The target was toxin ParE1 from Flavobacterium sp. J372.

Target sequence: MQYIISEKATEDLEQIWQYTYLQWSEHQADKYYSLLIQKIELIAQNAAIGRRMDDIKEGYRYLTVGSHIIFYKNSEDEAVTIIRILHQRMDIPNRLKDG

Starting binder: METPAESLKRKIRLFKKLIKALDELIEAVSKGEKSGGKRAKVKALQKKQGIPFRSPKAAQQNDAQAFKIYLRILKNRLKRLEA

Structure prediction before any mutation:
Amino acid sequence: MQYIISEKATEDLEQIWQYTYLQWSEHQADKYYSLLIQKIELIAQNAAIGRRMDDIKEGYRYLTVGSHIIFYKNSEDEAVTIIRILHQRMDIPNRLKDG
Amino acid sequence: METPAESLKRKIRLFKKLIKALDELIEAVSKGEKSGGKRAKVKALQKKQGIPFRSPKAAQQNDAQAFKIYLRILKNRLKRLEA
Repeated sequence: MQYIISEKATEDLEQIWQYTYLQWSEHQADKYYSLLIQKIELIAQNAAIGRRMDDIKEGYRYLTVGSHIIFYKNSEDEAVTIIRILHQRMDIPNRLKDG
Repeated sequence: METPAESLKRKIRLFKKLIKALDELIEAVSKGEKSGGKRAKVKALQKKQGIPFRSPKAAQQNDAQAFKIYLRILKNRLKRLEA
């Protein structure tokens, strides 16, 4: 069971880590990073655990983790692609329109 | 006692070794080659890291991505610290 983290989602993870580090601590940033990775692994095991969002972006699903939302889609070869990891208060449709 | 920058440099070196060992394990498994020694090396390097990532149980591309992204995080921290 494979997953691919897109370059934009990689940048999202880096920004989340940095923000958490500045707001709380390195320990909390590492802990939250590990949680996000764990949820990505669960998505790869069963892509149906996230909700559909075809009304905003066809073929995408999402899963909420803490204050963030993991956006993903199925790719060919039974892999899932993690498209973005965005804070729930961001302008989601705008952030996803080019992906 | 190490400075914060020296501590980060040591952590970065260990993560590079971990990622290399993991890539070698993934390659061996993909070729159907013997991999028990490579698994043990990855596990040993993970214990030295002090990062709460789970030990890989299978040599898959998934196991490497999280570590490679974390290496980028460490390198960015070092850049900020030495800027």

Binding was never measured; all structures and outcomes here are computed predictions.

## Mutant 1

In the Arg54Leu+Ala66Gly+Ile69Asn variant, the predicted interaction with the target was weakened. Ile69, on the binder's third helix, had packed against target Ile5, Thr10 and Tyr33, but polar asparagine only grazed this largely nonpolar patch. Binder Gly66 lost target Ile37, which loop residue Leu54 picked up. Poorer packing along the helix probably outweighed that gain.

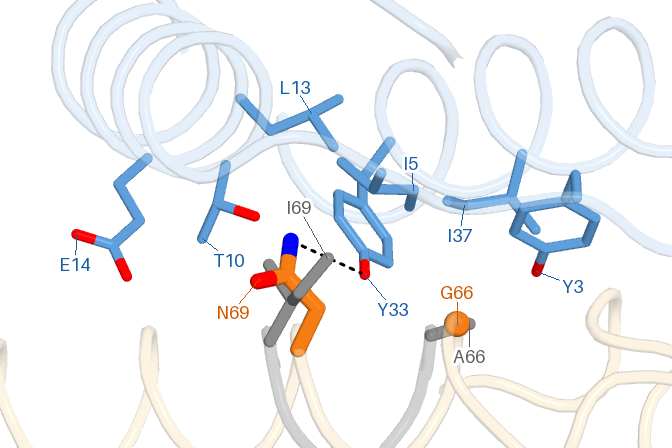
Ile69Asn and Ala66Gly (old side chains gray, new orange) near target Ile5, Thr10, Tyr33 and Ile37 (blue). These views use one predicted model apiece and draw its polar contacts as dashes; the text goes by what most predictions agree on, which may be fewer bonds.

## Mutant 2

For Gln65Leu+Ile73Glu+Asn76His, predicted affinity declined sharply, and the binder could not be placed reliably. Its Gln65 had hydrogen-bonded to the backbone of target Tyr3 and Ile5, which a leucine side chain cannot do. Binder Ile73 had rested on target Glu14, Trp17 and Tyr33, probably a poor setting for a negative charge.

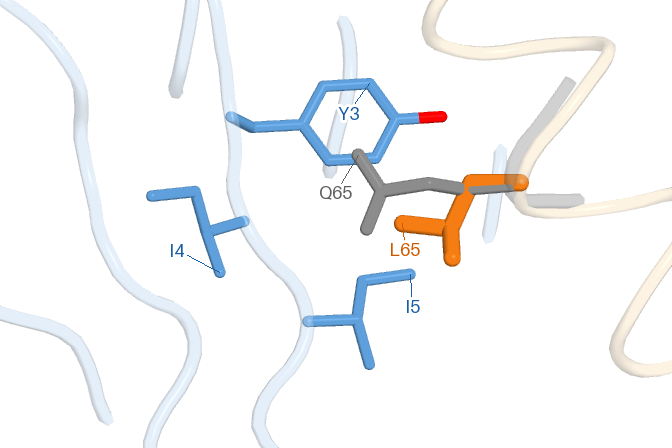
Gln65Leu, laid onto the parent's pose, beside target Tyr3, Ile4 and Ile5.

## Mutant 3

Once Arg72Glu+Ile73Tyr was introduced, the modelled interaction was severely undermined, leaving no trustworthy pose. Binder Arg72 had formed salt bridges with target Glu7 and Glu14, so reversing its charge plausibly caused repulsion. The bulky tyrosine may also have crowded the interface.

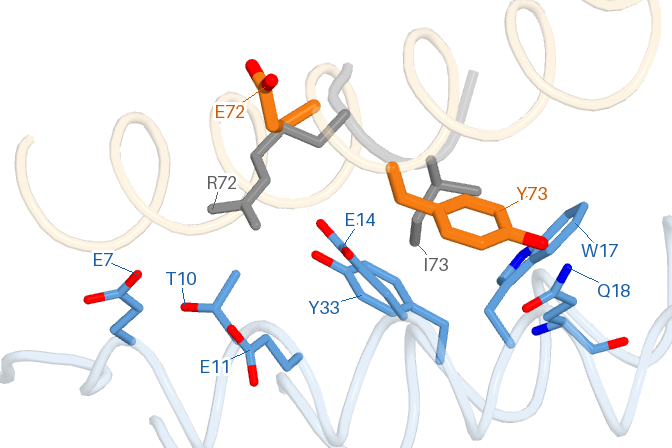
Ile73Tyr and Arg72Glu with target Glu7, Glu14, Trp17 and Tyr33.

## Mutant 4

In the Ile69Pro+Tyr70Phe variant, predicted binding was greatly weakened. Binder Pro69 packed only on target Leu13, and Phe70 lacked the hydroxyl that had bonded to target Asp30. Binder Gln65 also lost its bond to target Tyr3. Proline tends to distort helices, although either substitution could have been costly.

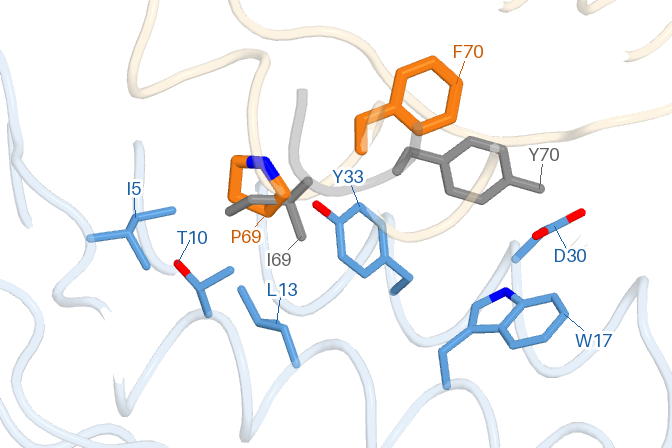
Ile69Pro and Tyr70Phe with target Leu13, Asp30 and Tyr33.

## Mutant 5

For Tyr70Ile+Ile73Val+Asn76Arg, computed affinity fell steeply, and the binder's placement became uncertain. Its Tyr70 and Ile73 had both leaned on target Trp17 and Tyr33, while Asn76 only brushed target Glu14. Shrinking two packing residues together was a plausible cause.

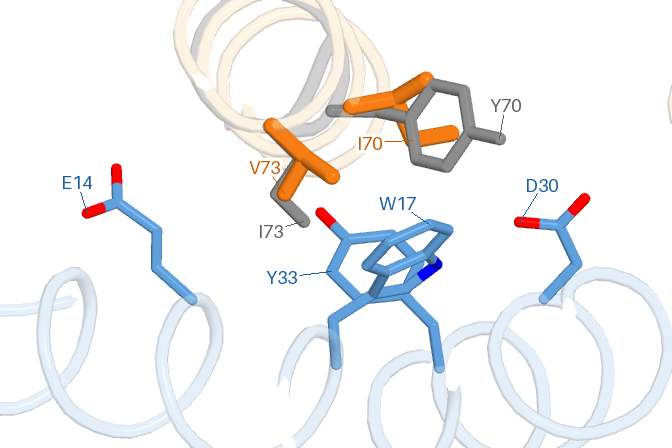
Ile73Val and Tyr70Ile, laid onto the parent's pose, near target Trp17, Asp30 and Tyr33.

## Mutant 6

Once Ile73Leu+Asn76Tyr was made, the predicted interaction was badly undermined. Binder Leu73 kept the same partners, and Tyr76 reached target Gln18. However, binder Tyr70 lost its packing on target Trp17, Arg72 its salt bridge to target Glu7, and Arg80 its hydrogen bond to target Gln18. The new shapes may have disturbed their neighbours.

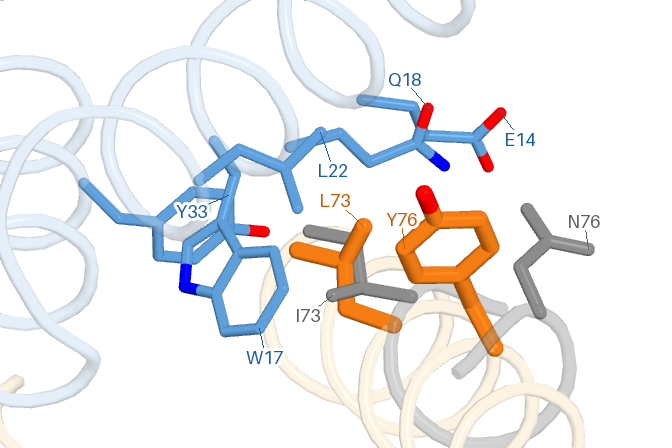
Ile73Leu and Asn76Tyr with target Glu14, Trp17, Gln18 and Tyr33.

## Mutant 7

In the Pro56Ser+Ala66His variant, the predicted interaction was strengthened, and it replaced the starting design as the parent sequence. Binder loop position 56 made no lasting contact either way. His66, like alanine, packed on target Ile37 and bonded through its backbone to target Tyr33.

Elsewhere, binder Gln61 gained packing on target Gln2, and Gln65 on target Ile4 and Ile5, while binder Lys11, Phe53 and Tyr70 lost contacts with target Glu26, Tyr33 and Trp17, respectively. A closer fit along the target's N-terminal strand may explain the improvement, but neither substitution was tested alone.

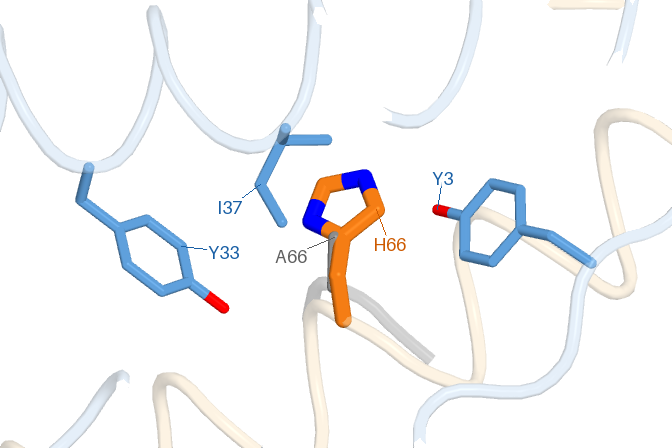
Ala66His with target Tyr3, Tyr33 and Ile37.

## Mutant 8

For Ile26Leu+Ala44Ser+His66Ser, predicted affinity held steady, and the parent sequence was kept. Binder positions 26 and 44 had no stable target contacts. Ser66 retained those with target Tyr33 and Ile37, suggesting that the histidine ring was dispensable.

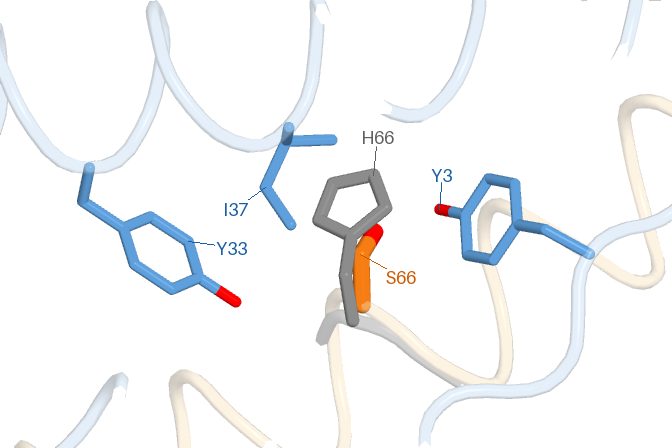
His66Ser with target Tyr3, Tyr33 and Ile37.

## Mutant 9

Once Arg54Leu+Asn62Gln was introduced, the modelled interaction was severely undermined. Binder Leu54 could not keep arginine's salt bridge to target Glu41. Binder Asn62 had hydrogen-bonded to the backbone of target Met1 and Tyr3, whereas glutamine made no lasting contact. Its extra methylene may have put the same amide out of register.

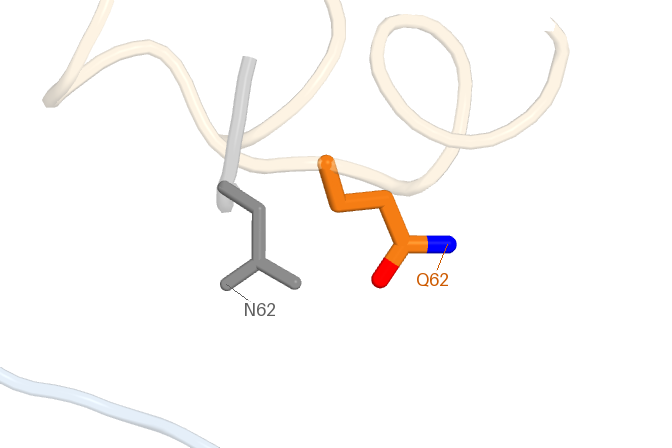
Asn62Gln, with the old binder laid onto the new pose.

## Mutant 10

In the Lys11Glu+Ile69Met variant, predicted binding was much weaker. Lys11, on the binder's first helix, had paired with target Asp30 in the parent sequence, and charge reversal removed that bridge. Binder Met69 kept target Ile5, Thr10 and Leu13 but lost Tyr33. Both charge and shape may have mattered.

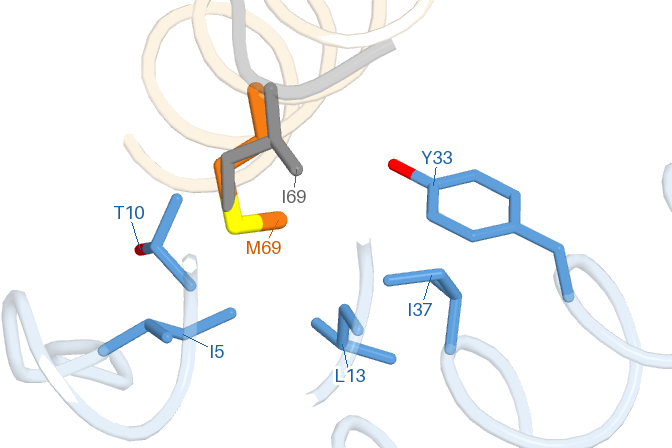
Ile69Met with target Ile5, Thr10, Leu13 and Tyr33.

## Mutant 11

For Lys11Asp+Ala58Met+Tyr70Trp, computed affinity declined sharply. Target Asp30 lost both its salt bridge from binder Lys11 and its hydrogen bond from binder Tyr70. New packing, by binder Met58 on target Gln2 and Trp70 on target Trp17, apparently could not replace those polar partners.

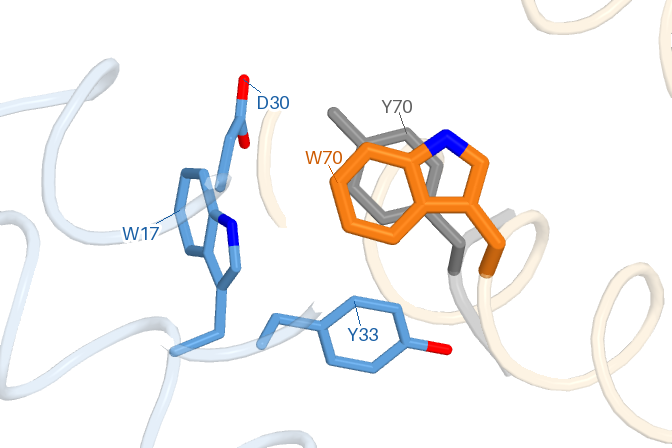
Tyr70Trp with target Trp17, Asp30 and Tyr33.

## Mutant 12

Once Glu24Lys+Asn76Arg+Arg77Ala was made, the predicted interaction was strengthened, and this became the parent sequence. Binder Arg76 formed a salt bridge with target Glu14, which asparagine had hardly reached, and Ala77 still packed on target Trp17. Binder Ser7 and Lys11 gained bonds to target Glu26, and Gln61 to target Gln2, while position 24 stayed out of steady contact. Better pairing with the acidic surface probably helped, though no single substitution could be credited.

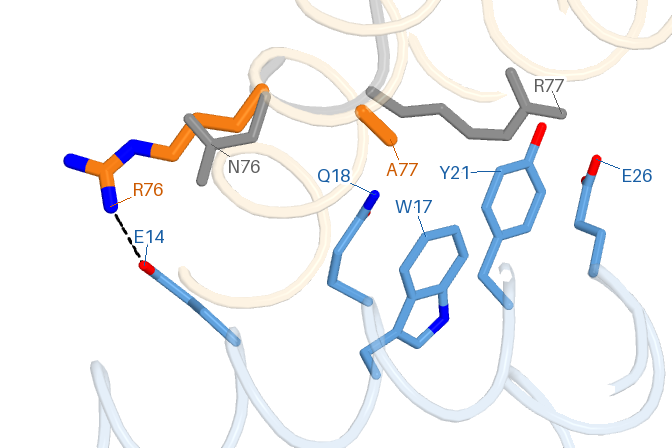
Arg77Ala and Asn76Arg with target Glu14, Trp17 and Glu26.

## Mutant 13

In the Pro4Lys+Ala5Glu+His66Val variant, the predicted interaction was preserved, and the parent sequence stayed. Binder positions 4 and 5 made little or no contact. Val66 kept the backbone bond and added packing on target Tyr3 and Tyr33 without evident benefit, again suggesting a tolerant site.

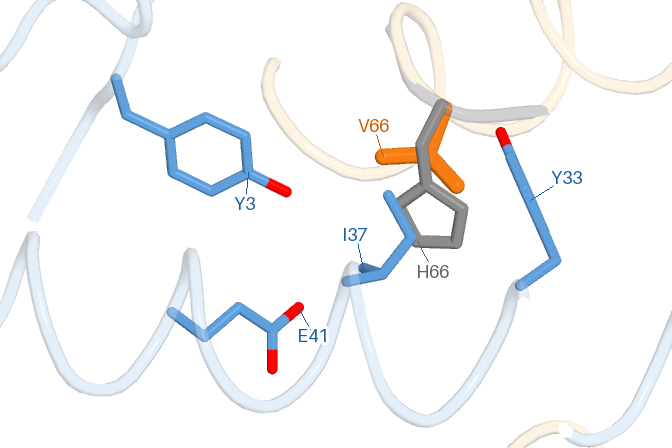
His66Val with target Tyr3, Tyr33 and Ile37.

## Mutant 14

For Pro4Lys+Lys48Arg, modelled affinity held steady, and neither substitution was carried forward. Binder Lys4, like proline, only skimmed target Tyr21 and Glu26, and position 48, on the second helix, had no lasting contact to lose.

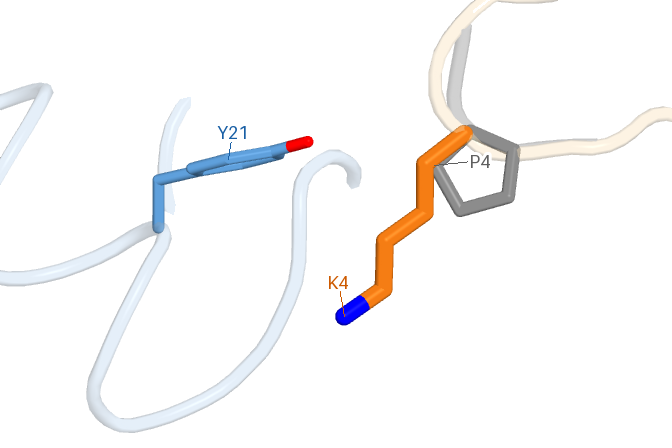
Pro4Lys near target Tyr21.

## Mutant 15

Once Arg54Lys+Arg72Met+Arg76Ala was introduced, predicted binding remained about that of the parent sequence, which was retained. Binder Lys54 kept the bridge to target Glu41. The bridges from positions 72 and 76 disappeared, but binder Met72 packed on target Thr10 and Glu14, and binder Arg80 now paired with that glutamate, which may have compensated.

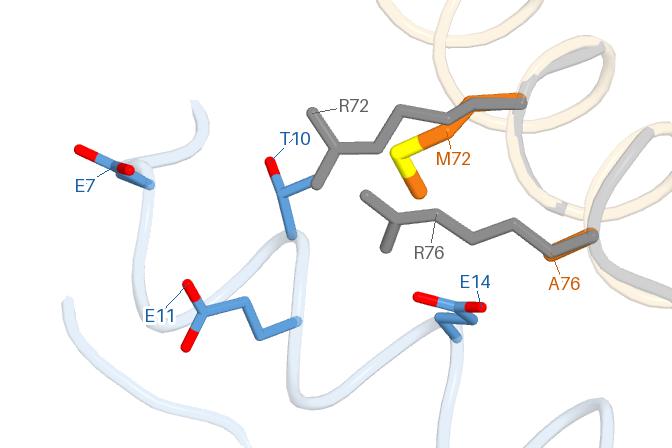
Arg72Met and Arg76Ala with target Glu7, Thr10 and Glu14.

## Mutant 16

In the Gln65Ile+Ile69Ser variant, the predicted interaction was weakened. Binder Ile65 lost glutamine's hydrogen bonds and packing along target Tyr3 to Ile5, and small, polar Ser69 merely brushed target Tyr33. Binder Gln61 and Asn62 also lost contacts, consistent with a looser hold on the target's N-terminus.

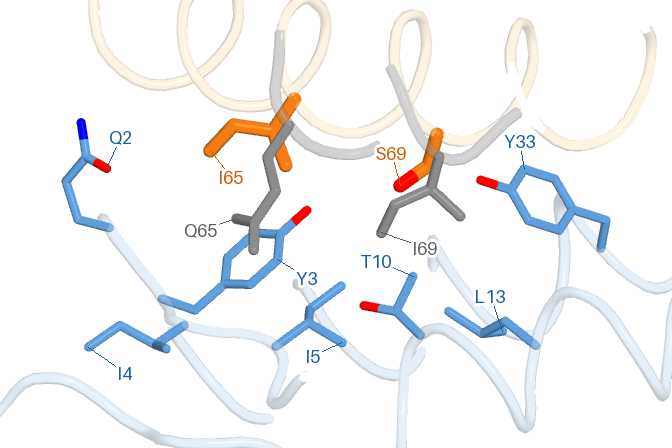
Ile69Ser and Gln65Ile with target Tyr3, Ile5, Leu13 and Tyr33.

## Mutant 17

For Ser7Arg+Arg54Lys+Gln61Lys, predicted affinity held steady, and the parent sequence stood. Binder Arg7 turned a hydrogen bond with target Glu26 into a salt bridge, and Lys54 still paired with target Glu41. Binder Lys61 lost the hydrogen bond to target Gln2, and Leu74 its packing on target Trp17, so gains and losses may have cancelled.

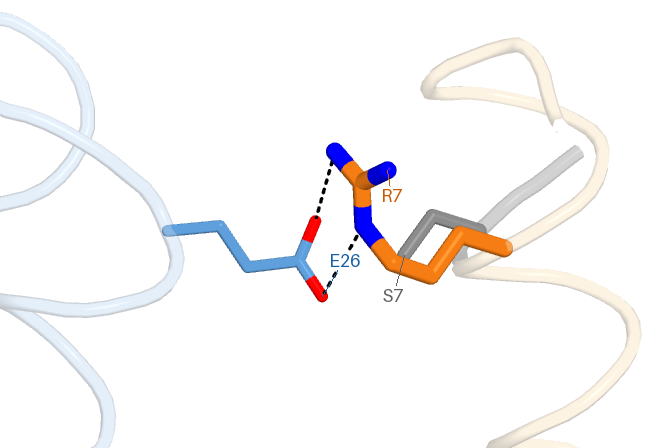
Ser7Arg with target Glu26.

## What the predictions favor

The best design was mutant 12, carrying Glu24Lys+Pro56Ser+Ala66His+Asn76Arg+Arg77Ala, and it was predicted to bind far better than the starting binder.

Final sequence: METPAESLKRKIRLFKKLIKALDKLIEAVSKGEKSGGKRAKVKALQKKQGIPFRSSKAAQQNDAQHFKIYLRILKRALKRLEA

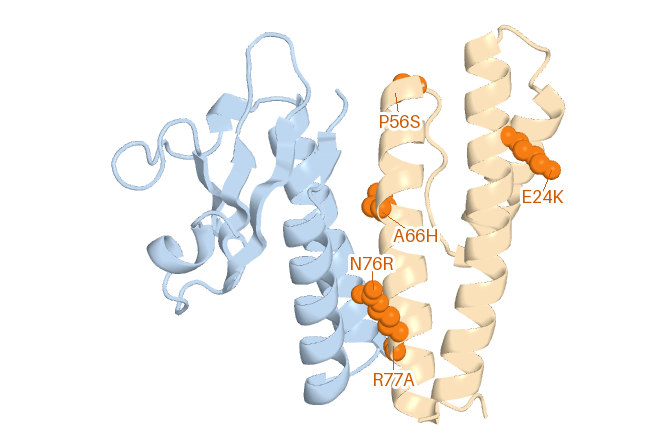
The final complex, with the target pale blue, the binder pale orange and the substituted side chains as orange spheres.

The binder's third helix carried most of the interface. The predictions favored the amides Asn62 and Gln65 against the target's N-terminal backbone, branched nonpolar Ile69 against target Ile5, Thr10, Leu13 and Tyr33, and Ile73 against target Trp17 and Tyr33. Binder Tyr70 supplied both a ring for packing and a hydroxyl for target Asp30.

Around this core, they favored positive charges: binder Lys11 facing target Glu26 and Asp30, arginine or lysine at 54 facing target Glu41, and arginine at 72, 76 or 80 within reach of target Glu14. Binder position 66 accepted histidine, serine or valine.

Substitutions always came in groups, so individual preferences remain inferences. With that caveat, the predictions argued against acidic residues at binder positions 11, 72 and 73, a longer amide at 62, nonpolar side chains at 65, and proline or small polar residues at 69. Even conservative replacements at 69, 70 and 73 appeared only in mutants predicted to bind far worse.